# Editing a nanobody against an Anaerolineae protein

A phenylalanine in a loop is the only aromatic residue at this binding site, which otherwise mixes aliphatic, polar and charged side chains with exposed backbone. The target is a polymerase/histidinol phosphatase N-terminal domain-containing protein from Anaerolineae, possibly just one domain of it. All structures and binding effects here are computed, and none has been measured.

Target sequence: MKDNSRTIKAEFHCHTVCSPDSSNQLRPLIHTAHERGLSRLAITDHNKIGCALKAKEIDPELIVVGEEILTTGGELLAYYLSEEIPARLSPMETIERLKKQGAFIAVPHPFDIRRHGWKMDVLLEILPHVDALEVFNARCLRGGLNDRALAFAQEKGMRMQAGSDAHSLVELGLAMVELPAFDNPDELRAALEAGQISGRLLSPWDHLKASASIAFGKVISRK

Starting nanobody: EVQLVESGGGLVQPGGSLRLSCAASGGTSKNSRMGWFRQAPGKEREFVAAINIIKGSAAYADSVKGRFTISADNSKNTAYLQMNSLKPEDTAVYYCAKNQIINGRDWGQGTLVTVSS

This is the structural model for those sequences.
């Protein structure tokens, strides 16, 4: 039985080299996560779980196997996957396949339409079928998107999470959740009820550093 | 702007009881979740209990299960922590929190609970 009086820090939204827009190599990512005090790191590459599975083999206690999945209605985050979900299925088909695996399902950056957020009517249809809402995303730089997500989650009584959406190492841990330890989807559902969120938006200067780091990393990794 | 005010702390003997209150005021959002955390001298802040006011479910740290009960009065935007069978190990400053974004926001002053003979 876990001691749920002690909390850990977790990152729920990050990308690796398996995402076309990220340069994060697995071992440097894992090292950075430990240096920044993370005890859990969900790897949520675009429509892929291969890097998450490899990272889980390297550090089974730290890594949660996840995916950021593009549906026809918006993006979903999922944790504790054993089977990759292909892009561009309907929202409900995606959710059904995730539930068959017992995965935890969250909605990232729900109101950021430019980054595959959700139209309200579709969001309301899927809401009873998902576990949490990302109420802070460190890359939601336009004013009010995070505040709108937070107010909506509070109104609906949704579980709340946060993510850096890190595509470079400098971004990792810009948003965290402090919560009781968890090792499976049911424990995560319970732990998030006690979660506390902290987050800082990516500054314009940090954005330039992150973009340069990603470009340099992709040149190196193509060797 | 939401403000959280803790009250009800004090000095109590082992085996005694106290009831902590957390009143929320201000802001435009309704309180959907409230929780209690505590910090003993020289230790890290730890989770005690949380309640989802909309769904009516509660979660507890294992160290307090069976002894502490969290509840809420939706009409008063207030959460309560009933603490029974208090032990010296329960001595701490108790902090109320919403499960919401705290971007560098400091914790409040809290309410001190001291359990000693």
């Amino acid at each position: 039985m876990k001691d749920n009086s002690r909390t850990i820090k977790a990152e729920f939204h990050c990308h690796t080299v398996c995402s076309p827009d990220s340069s994060n190599q697995l071992r440097p990512l894992i090292h950075t996560a430990h240096e920044r005090g993370l005890s859990r790191l969900a790897i949520t590459d675009h429509n892929k779980i291969g890097c998450a599975l490899k990272a889980k083999e390297i550090d089974p206690e730290l890594i949660v196997v996840g995916e950021e999945i593009l549906t026809t209605g918006g993006e979903l985050l999922a944790y504790y996957l054993s089977e990759e979900i292909p892009a561009r299925l309907s929202p409900m088909e995606t959710i059904e396949r995730l539930k068959k695996q017992g995965a935890f399902i969250a909605v990232p950056h729900p109101f950021d339409i430019r980054r595959h957020g959700w139209k309200m009517d579709v969001l309301l249809e899927i809401l009873p079928h998902v576990d949490a809402l990302e109420v802070f995303n460190a890359r939601c730089l336009r004013g009010g998107l995070n505040d709108r997500a937070l107010a909506f989650a509070q109104e609906k009584g949704m579980r709340m999470q946060a993510g850096s959406d890190a595509h470079s190492l400098v971004e990792l841990g810009l948003a965290m959740v402090e919560l009781p330890a968890f090792d499976n989807p049911d424990e995560l559902r319970a732990a998030l009820e006690a979660g506390q969120i902290s987050g800082r938006l990516l500054s314009p200067w940090d954005h330039l550093k992150a973009s340069a780091s990603i470009a340099f990393g992709k040149v190196i990794s193509r060797k | 702007e939401v403000q959280l005010v803790e009250s009800g702390g004090g000095l109590v003997q082992p085996g005694g009881s106290l009831r902590l209150s957390c009143a929320a005021s201000g802001g435009t959002s309704k309180n959907s979740r409230m929780g209690w955390f505590r910090q003993a001298p020289g230790k890290e802040r730890e989770f005690v209990a949380a309640i989802n006011i909309i769904k009516g479910s509660a979660a507890y740290a294992d160290s307090v299960k069976g002894r502490f009960t969290i509840s809420a009065d939706n009409s008063k935007n207030t959460a309560y922590l009933q603490m029974n069978s208090l032990k010296p190990e329960d001595t701490a400053v108790y902090y109320c929190a919403k499960n919401q974004i705290i971007n560098g926001r400091d914790w409040g002053q809290g309410t001190l609970v001291t359990v000693s003979s």

Numbering runs sequentially along each chain, without an antibody scheme. The nanobody's CDR3 loop begins beside that phenylalanine, target Phe136, and the strand from Gln196 to Gly199. CDR1 and CDR2 meet the stretch from Gln154 to Met158, while the framework reaches Asn4 and Ser5. Every edit is to the nanobody, and each design is compared with the baseline, the best design so far.

1. Ser32Asp and Arg33Gln change CDR1. Ser32 rests against target Gln154, while Arg33 forms a salt bridge with Glu193 and hydrogen bonds to the backbone of Gly157 and Met158. The pair is predicted to be harmless but no improvement, so the baseline stays. Asp32 grazes Gln154 and Met160, and Gln33 lies against Glu193. The pose shifts, and new bonds, from binder Glu44 to target Arg6 and binder Ser57 to Glu193, may offset those lost.

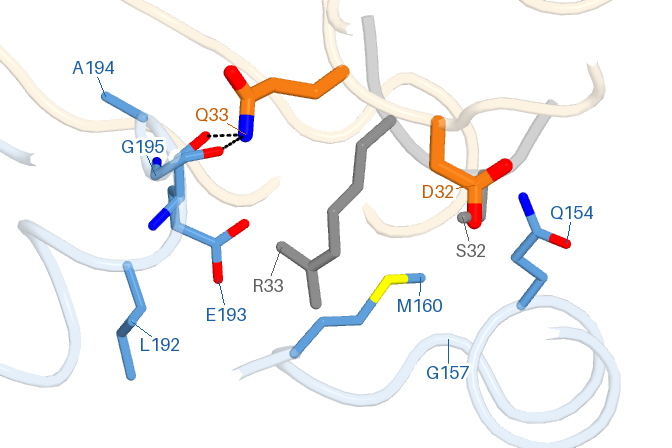
Ser32Asp and Arg33Gln with target Gln154, Met160 and Glu193; close-ups show old side chains in gray, new ones in orange and target residues in blue. Throughout, dashed lines are the polar contacts of just the one model drawn; the text goes by what most predictions agree on, which may be fewer bonds.

2. Ser29Glu replaces a CDR1 serine that brushes target Gln154, and Ile54Leu a CDR2 isoleucine lying against Gly157. The predicted effect is negative. No reliable pose emerges, leaving it unclear whether the added charge or the altered branching is responsible.

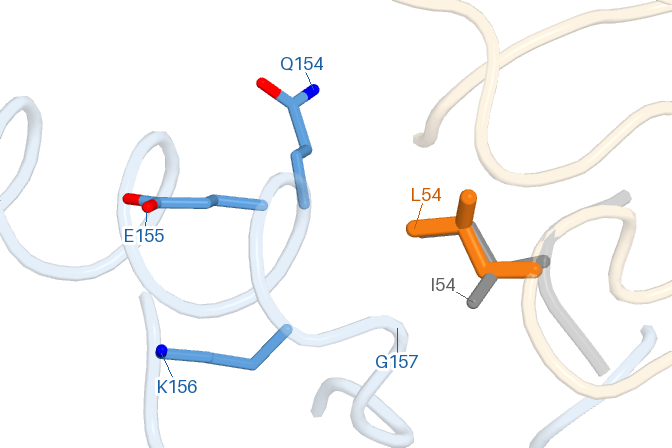
Ile54Leu beside target Gln154, Lys156 and Gly157.

3. Ser32Phe, Arg33Asp and Asn103Asp alter the residues that meet target Gln154, Glu193 and the Gly199 backbone, respectively. Together they are predicted to be very harmful, and the nanobody cannot be placed with confidence. Asp33 would put a negative charge near Glu193, a plausible cost, though any of the edits could contribute.

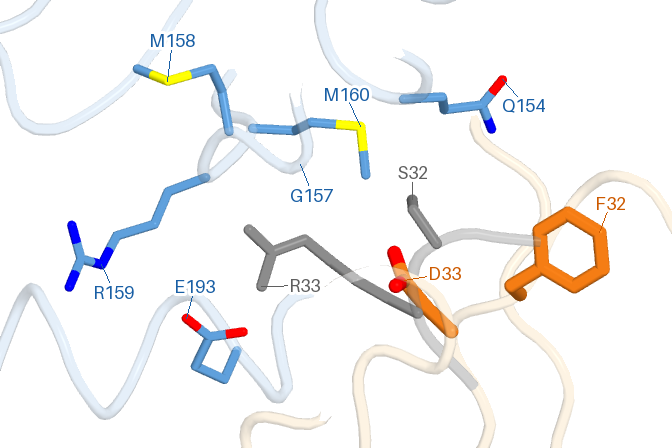
Ser32Phe and Arg33Asp near target Gln154, Met158 and Glu193.

4. Ile101Arg swaps out a CDR3 isoleucine nestled against target Val135, Phe136 and Ile197. The predicted effect is strongly positive, and this becomes the baseline. Arg101 only skims Leu150 and Gln196, so its own contacts do not explain the gain. Elsewhere, binder Glu44 forms a salt bridge with target Arg6, and binder Arg33 and Ala50 settle against Glu193, although Ile102 loses its backbone bond to Ile197. The nanobody may simply sit better as a whole.

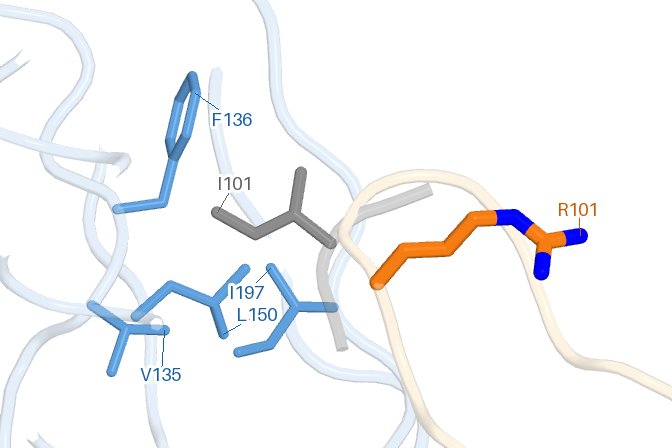
Ile101Arg with target Val135, Phe136, Leu150 and Ile197.

5. Next door, Ile102 touches target Phe136, Leu150 and Ile197, and Ile102Phe puts a ring in its place. This is predicted to be very harmful, with no dependable pose. The patch is hydrophobic, but a rigid ring may fit poorly with the loop in its present form.

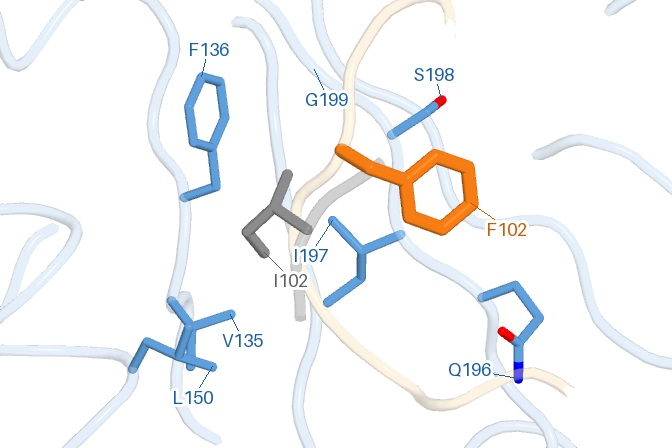
Ile102Phe beside target Phe136, Leu150 and Ile197.

6. Ala50Gly, Ala59His and Asn99Ser come together. Ala50 lies against target Glu193 and Ala194, Ala59 against Ala190, and Asn99 hydrogen bonds to the Gly195 backbone. The predicted effect is strongly negative. Gly50 has no lasting contact, His59 meets Glu193, and Ser99 bonds through its backbone to Gln154. The salt bridge to target Arg6 also goes. A disturbed fit along the helix seems likely, but no single edit can be blamed.

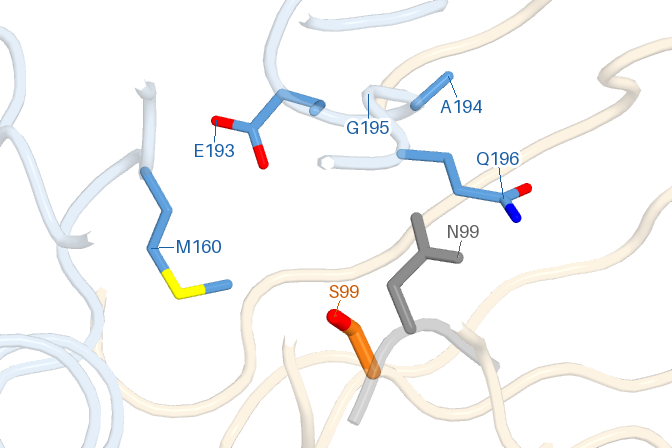
Asn99Ser near target Ala194, Gly195 and Gln196.

7. Ser32Tyr enlarges a serine that now has no regular target contact, and Arg101Val replaces the arginine skimming Leu150 and Gln196. The combination is predicted to be very harmful. Tyr32 finds no stable partner, and Val101 only grazes Gln196 and Ile197. The framework loses its bridge to target Arg6 and a bond to Asn4, suggesting that the whole nanobody sits differently.

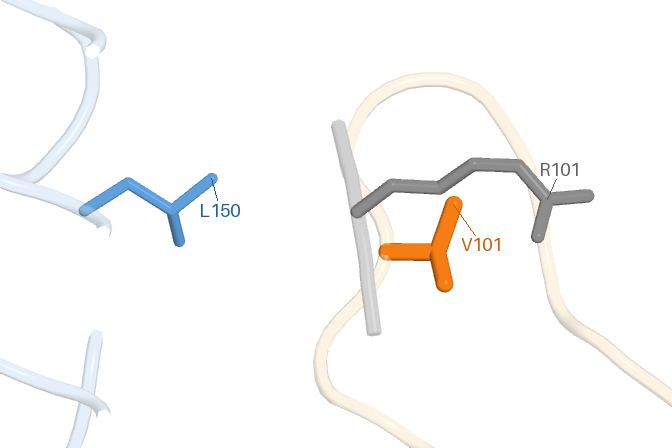
Arg101Val with target Leu150.

8. Lys55Arg changes a CDR2 lysine resting on target Gly157, and Arg101Val again replaces the lightly engaged arginine. A strongly negative effect is predicted. Arg55 bonds to the Gly157 backbone but approaches the like-charged Arg159, while Val101 just brushes Ile197. Binder Asn99 and Gln100 lose their bonds to Gly195 and Gln154. Suspicion falls on Val101, shared with design 7, though it is not tested alone.

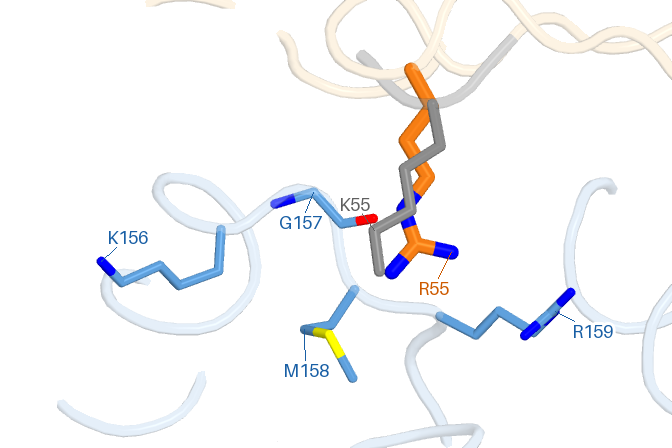
Lys55Arg beside target Gly157 and Arg159.

9. Asn31Ser, Ser32Tyr and Lys55Arg are combined. Asn31 grazes target Gln154, Ser32 has no regular partner, and Lys55 rests on Gly157. The set is predicted to be helpful and becomes the baseline. Ser31 makes no lasting contact, Tyr32 covers Gln154 and Gly157, and Arg55 lies along Gly157 and Arg159 despite the like charge. Binder Arg33 trades its salt bridge and its Met158 bond for hydrogen bonds to the backbone of Leu192, Glu193 and Gly195. Carbonyls at a helix end suit arginine, which may explain the gain, but the edits share the credit.

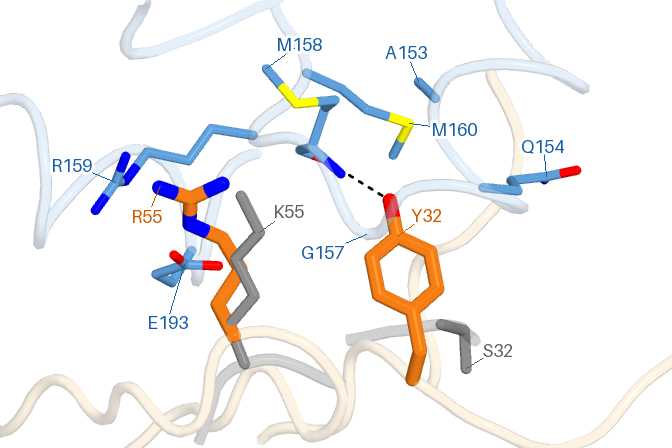
Ser32Tyr and Lys55Arg with target Gln154, Gly157 and Arg159.

10. Asn99Ile replaces the asparagine that bonds to the target's Gly195 backbone and touches Gln196. The edit is predicted to be very harmful. Ile99 rests on Ala194 but has no side-chain donor, and binder Arg33 reverts toward its earlier bonding. A well-placed amide probably matters here.

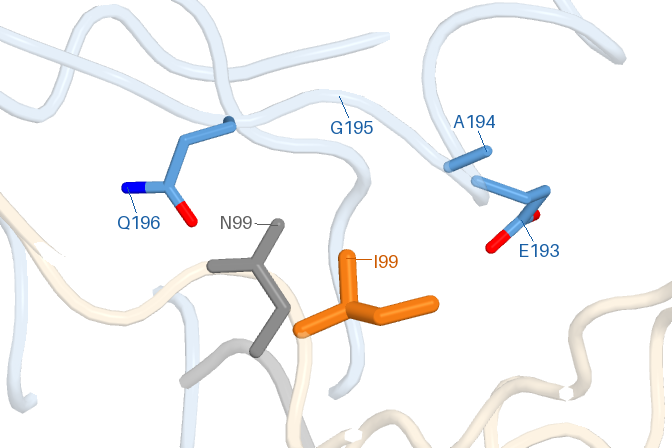
Asn99Ile beside target Ala194, Gly195 and Gln196.

11. Arg101Val, Ile102Phe and Asn103Arg rewrite the middle of CDR3. Arg101 skims target Leu150, Gln154 and Gln196, Ile102 touches Phe136 and Ile197, and Asn103 bonds to the backbone of Ile197 and Gly199. The predicted effect is negative. Val101 now meets Leu150 and Met160 and pairs its backbone with Ile197, and Phe102 finds room against Phe136, Leu150 and Ile197. Arg103 has no stable contact, however, and the added packing apparently cannot make up for the lost bonds.

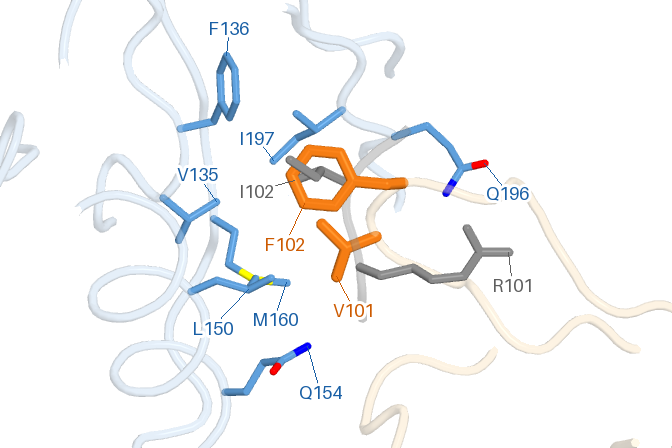
Arg101Val and Ile102Phe with target Phe136, Leu150, Met160 and Ile197.

12. Tyr32Trp enlarges the ring over target Gln154 and Gly157, while Asn103Thr shortens the residue bonded to Ile197 and Gly199. These edits are predicted to be very harmful, and no trustworthy pose results. Tryptophan could crowd its spot, or threonine could fall short of Gly199.

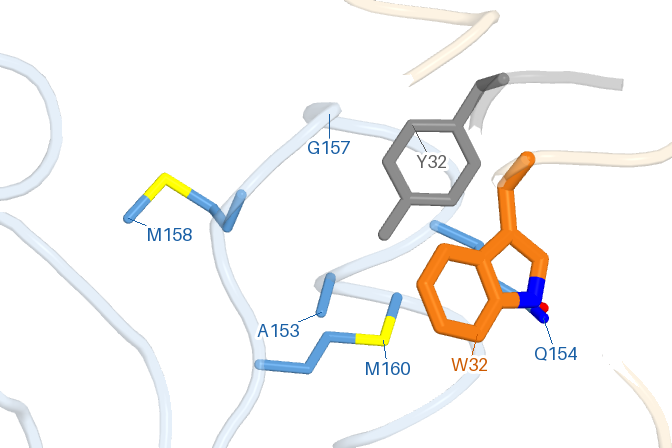
Tyr32Trp near target Gln154, Gly157 and Met158.

13. Asn103Arg now comes alone, at the asparagine holding the backbone of target Ile197 and Gly199. Its predicted effect is strongly negative. Arg103 merely brushes Gln196, and binder Gly104 loses its own bond to that residue. Asparagine's short amide seems to hold the loop along the strand in a way the long arginine cannot.

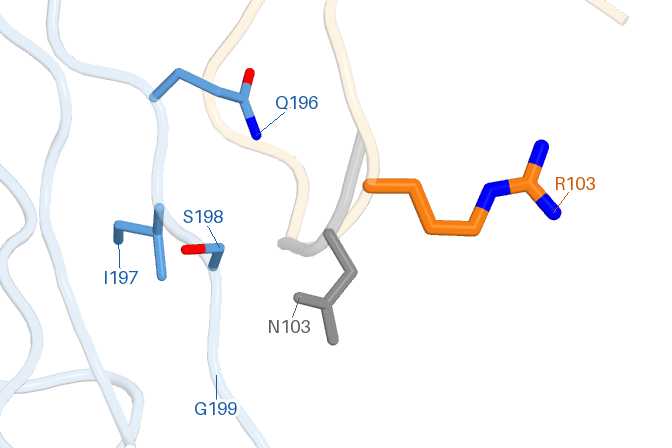
Asn103Arg beside the target strand from Gln196 to Gly199.

14. Gly104Leu adds a side chain to the CDR3 glycine whose backbone bonds to target Gln196. This is predicted to be very harmful, and the placement becomes uncertain. A bulky residue may crowd the strand or distort the loop.

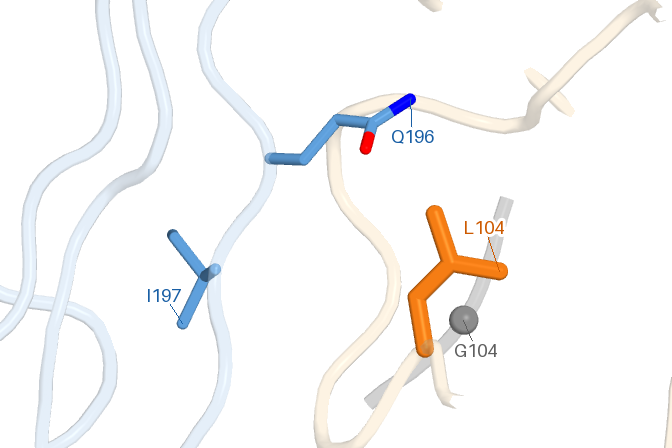
Gly104Leu with target Gln196 and Ile197.

15. Tyr32Val removes the ring covering target Gln154 and Gly157. The edit is predicted to be harmless, with no clear gain, and the baseline stays. Val32 still touches Gln154, although binder Arg33 loses its backbone partners at Glu193 and Gly195. Neither the ring nor that exact bonding pattern appears essential.

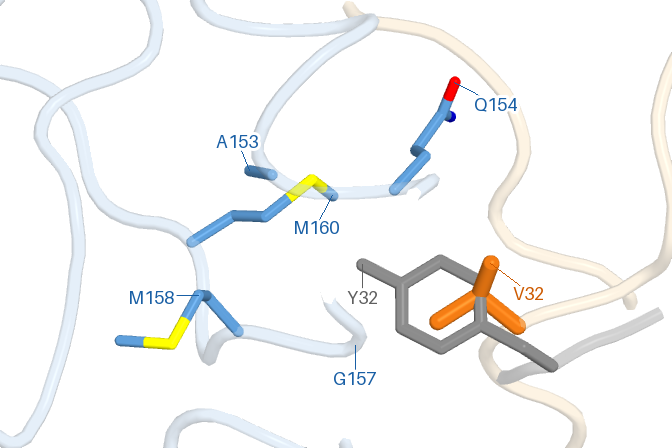
Tyr32Val beside target Gln154 and Gly157.

16. Arg101Val and Asn103Arg replace the arginine skimming target Leu150, Gln154 and Gln196 and the asparagine bonded to Ile197 and Gly199. The predicted effect is negative, though milder than for Asn103Arg alone. Arg103 again only brushes Gln196, but Val101 touches Met160 and Ile197 and takes over the backbone pairing with Ile197. Valine thus seems to soften the loss of Asn103, so its value depends on its neighbors.

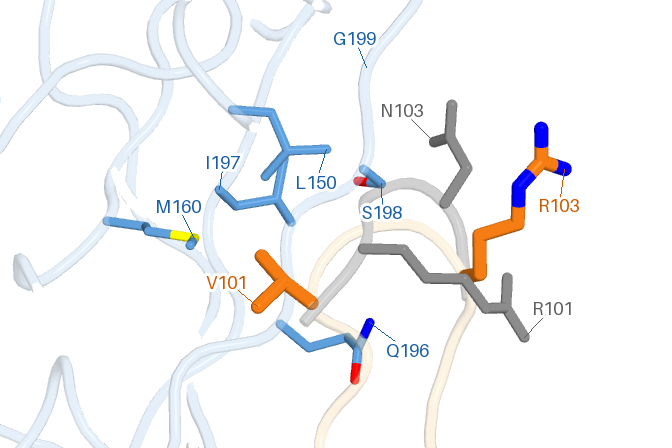
Arg101Val and Asn103Arg with target Met160, Gln196, Ile197 and Gly199.

17. Gly104Ser and Arg105Val change adjacent CDR3 residues. Gly104 bonds through its backbone to target Gln196, while Arg105 touches Gln196 and bonds to the Ala194 backbone. The pair is predicted to be helpful and is carried forward. Ser104 has no regular contact, Val105 stays against Gln196, and binder Ile102 gains contact with Leu150. The loop may settle better onto the hydrophobic patch, though the contacts only partly explain the result and neither edit is isolated.

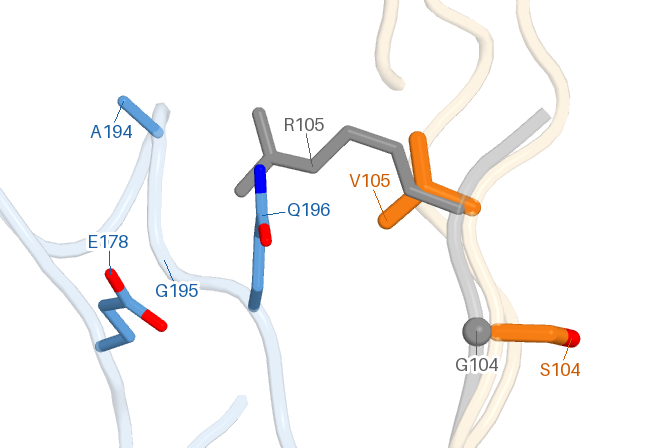
Gly104Ser and Arg105Val near target Ala194, Gly195 and Gln196.

Design 17 is the best overall, with a confidently modelled interface and predicted binding far better than the start. It carries Asn31Ser, Ser32Tyr, Lys55Arg, Ile101Arg, Gly104Ser and Arg105Val.

Final nanobody: EVQLVESGGGLVQPGGSLRLSCAASGGTSKSYRMGWFRQAPGKEREFVAAINIIRGSAAYADSVKGRFTISADNSKNTAYLQMNSLKPEDTAVYYCAKNQRINSVDWGQGTLVTVSS

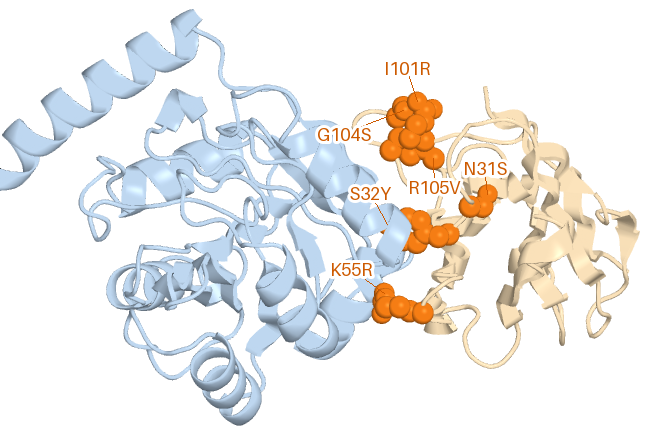
The final complex, with the target in pale blue, the nanobody in pale orange and side chains that differ from the start as orange spheres.

The predictions favor a binder that holds the target's exposed backbone from Gly195 to Gly199, using asparagines at CDR3 positions 99 and 103, with isoleucine at 102 against target Phe136, Leu150 and Ile197. They prefer arginine to isoleucine at 101, for reasons its contacts leave unclear, and a small residue at 104, where serine works alongside Val105.

Around the target's Glu193, the favored design places binder Arg33 at the helix end and small alanines at 50 and 59, though these are never varied alone. Position 32 accepts tyrosine or valine against target Gln154. The framework completes the modelled interface, with Phe47, Tyr60 and Asp62 bonding to target Ser5 and Asn4, and Glu44 pairing with Arg6.

The clearest things to avoid, according to the predictions, are isoleucine at 99, arginine at 103, leucine at 104 and phenylalanine at 102 in an otherwise unchanged loop. Extra hydrophobic contact is not expected to repay the loss of the asparagines' hydrogen bonds.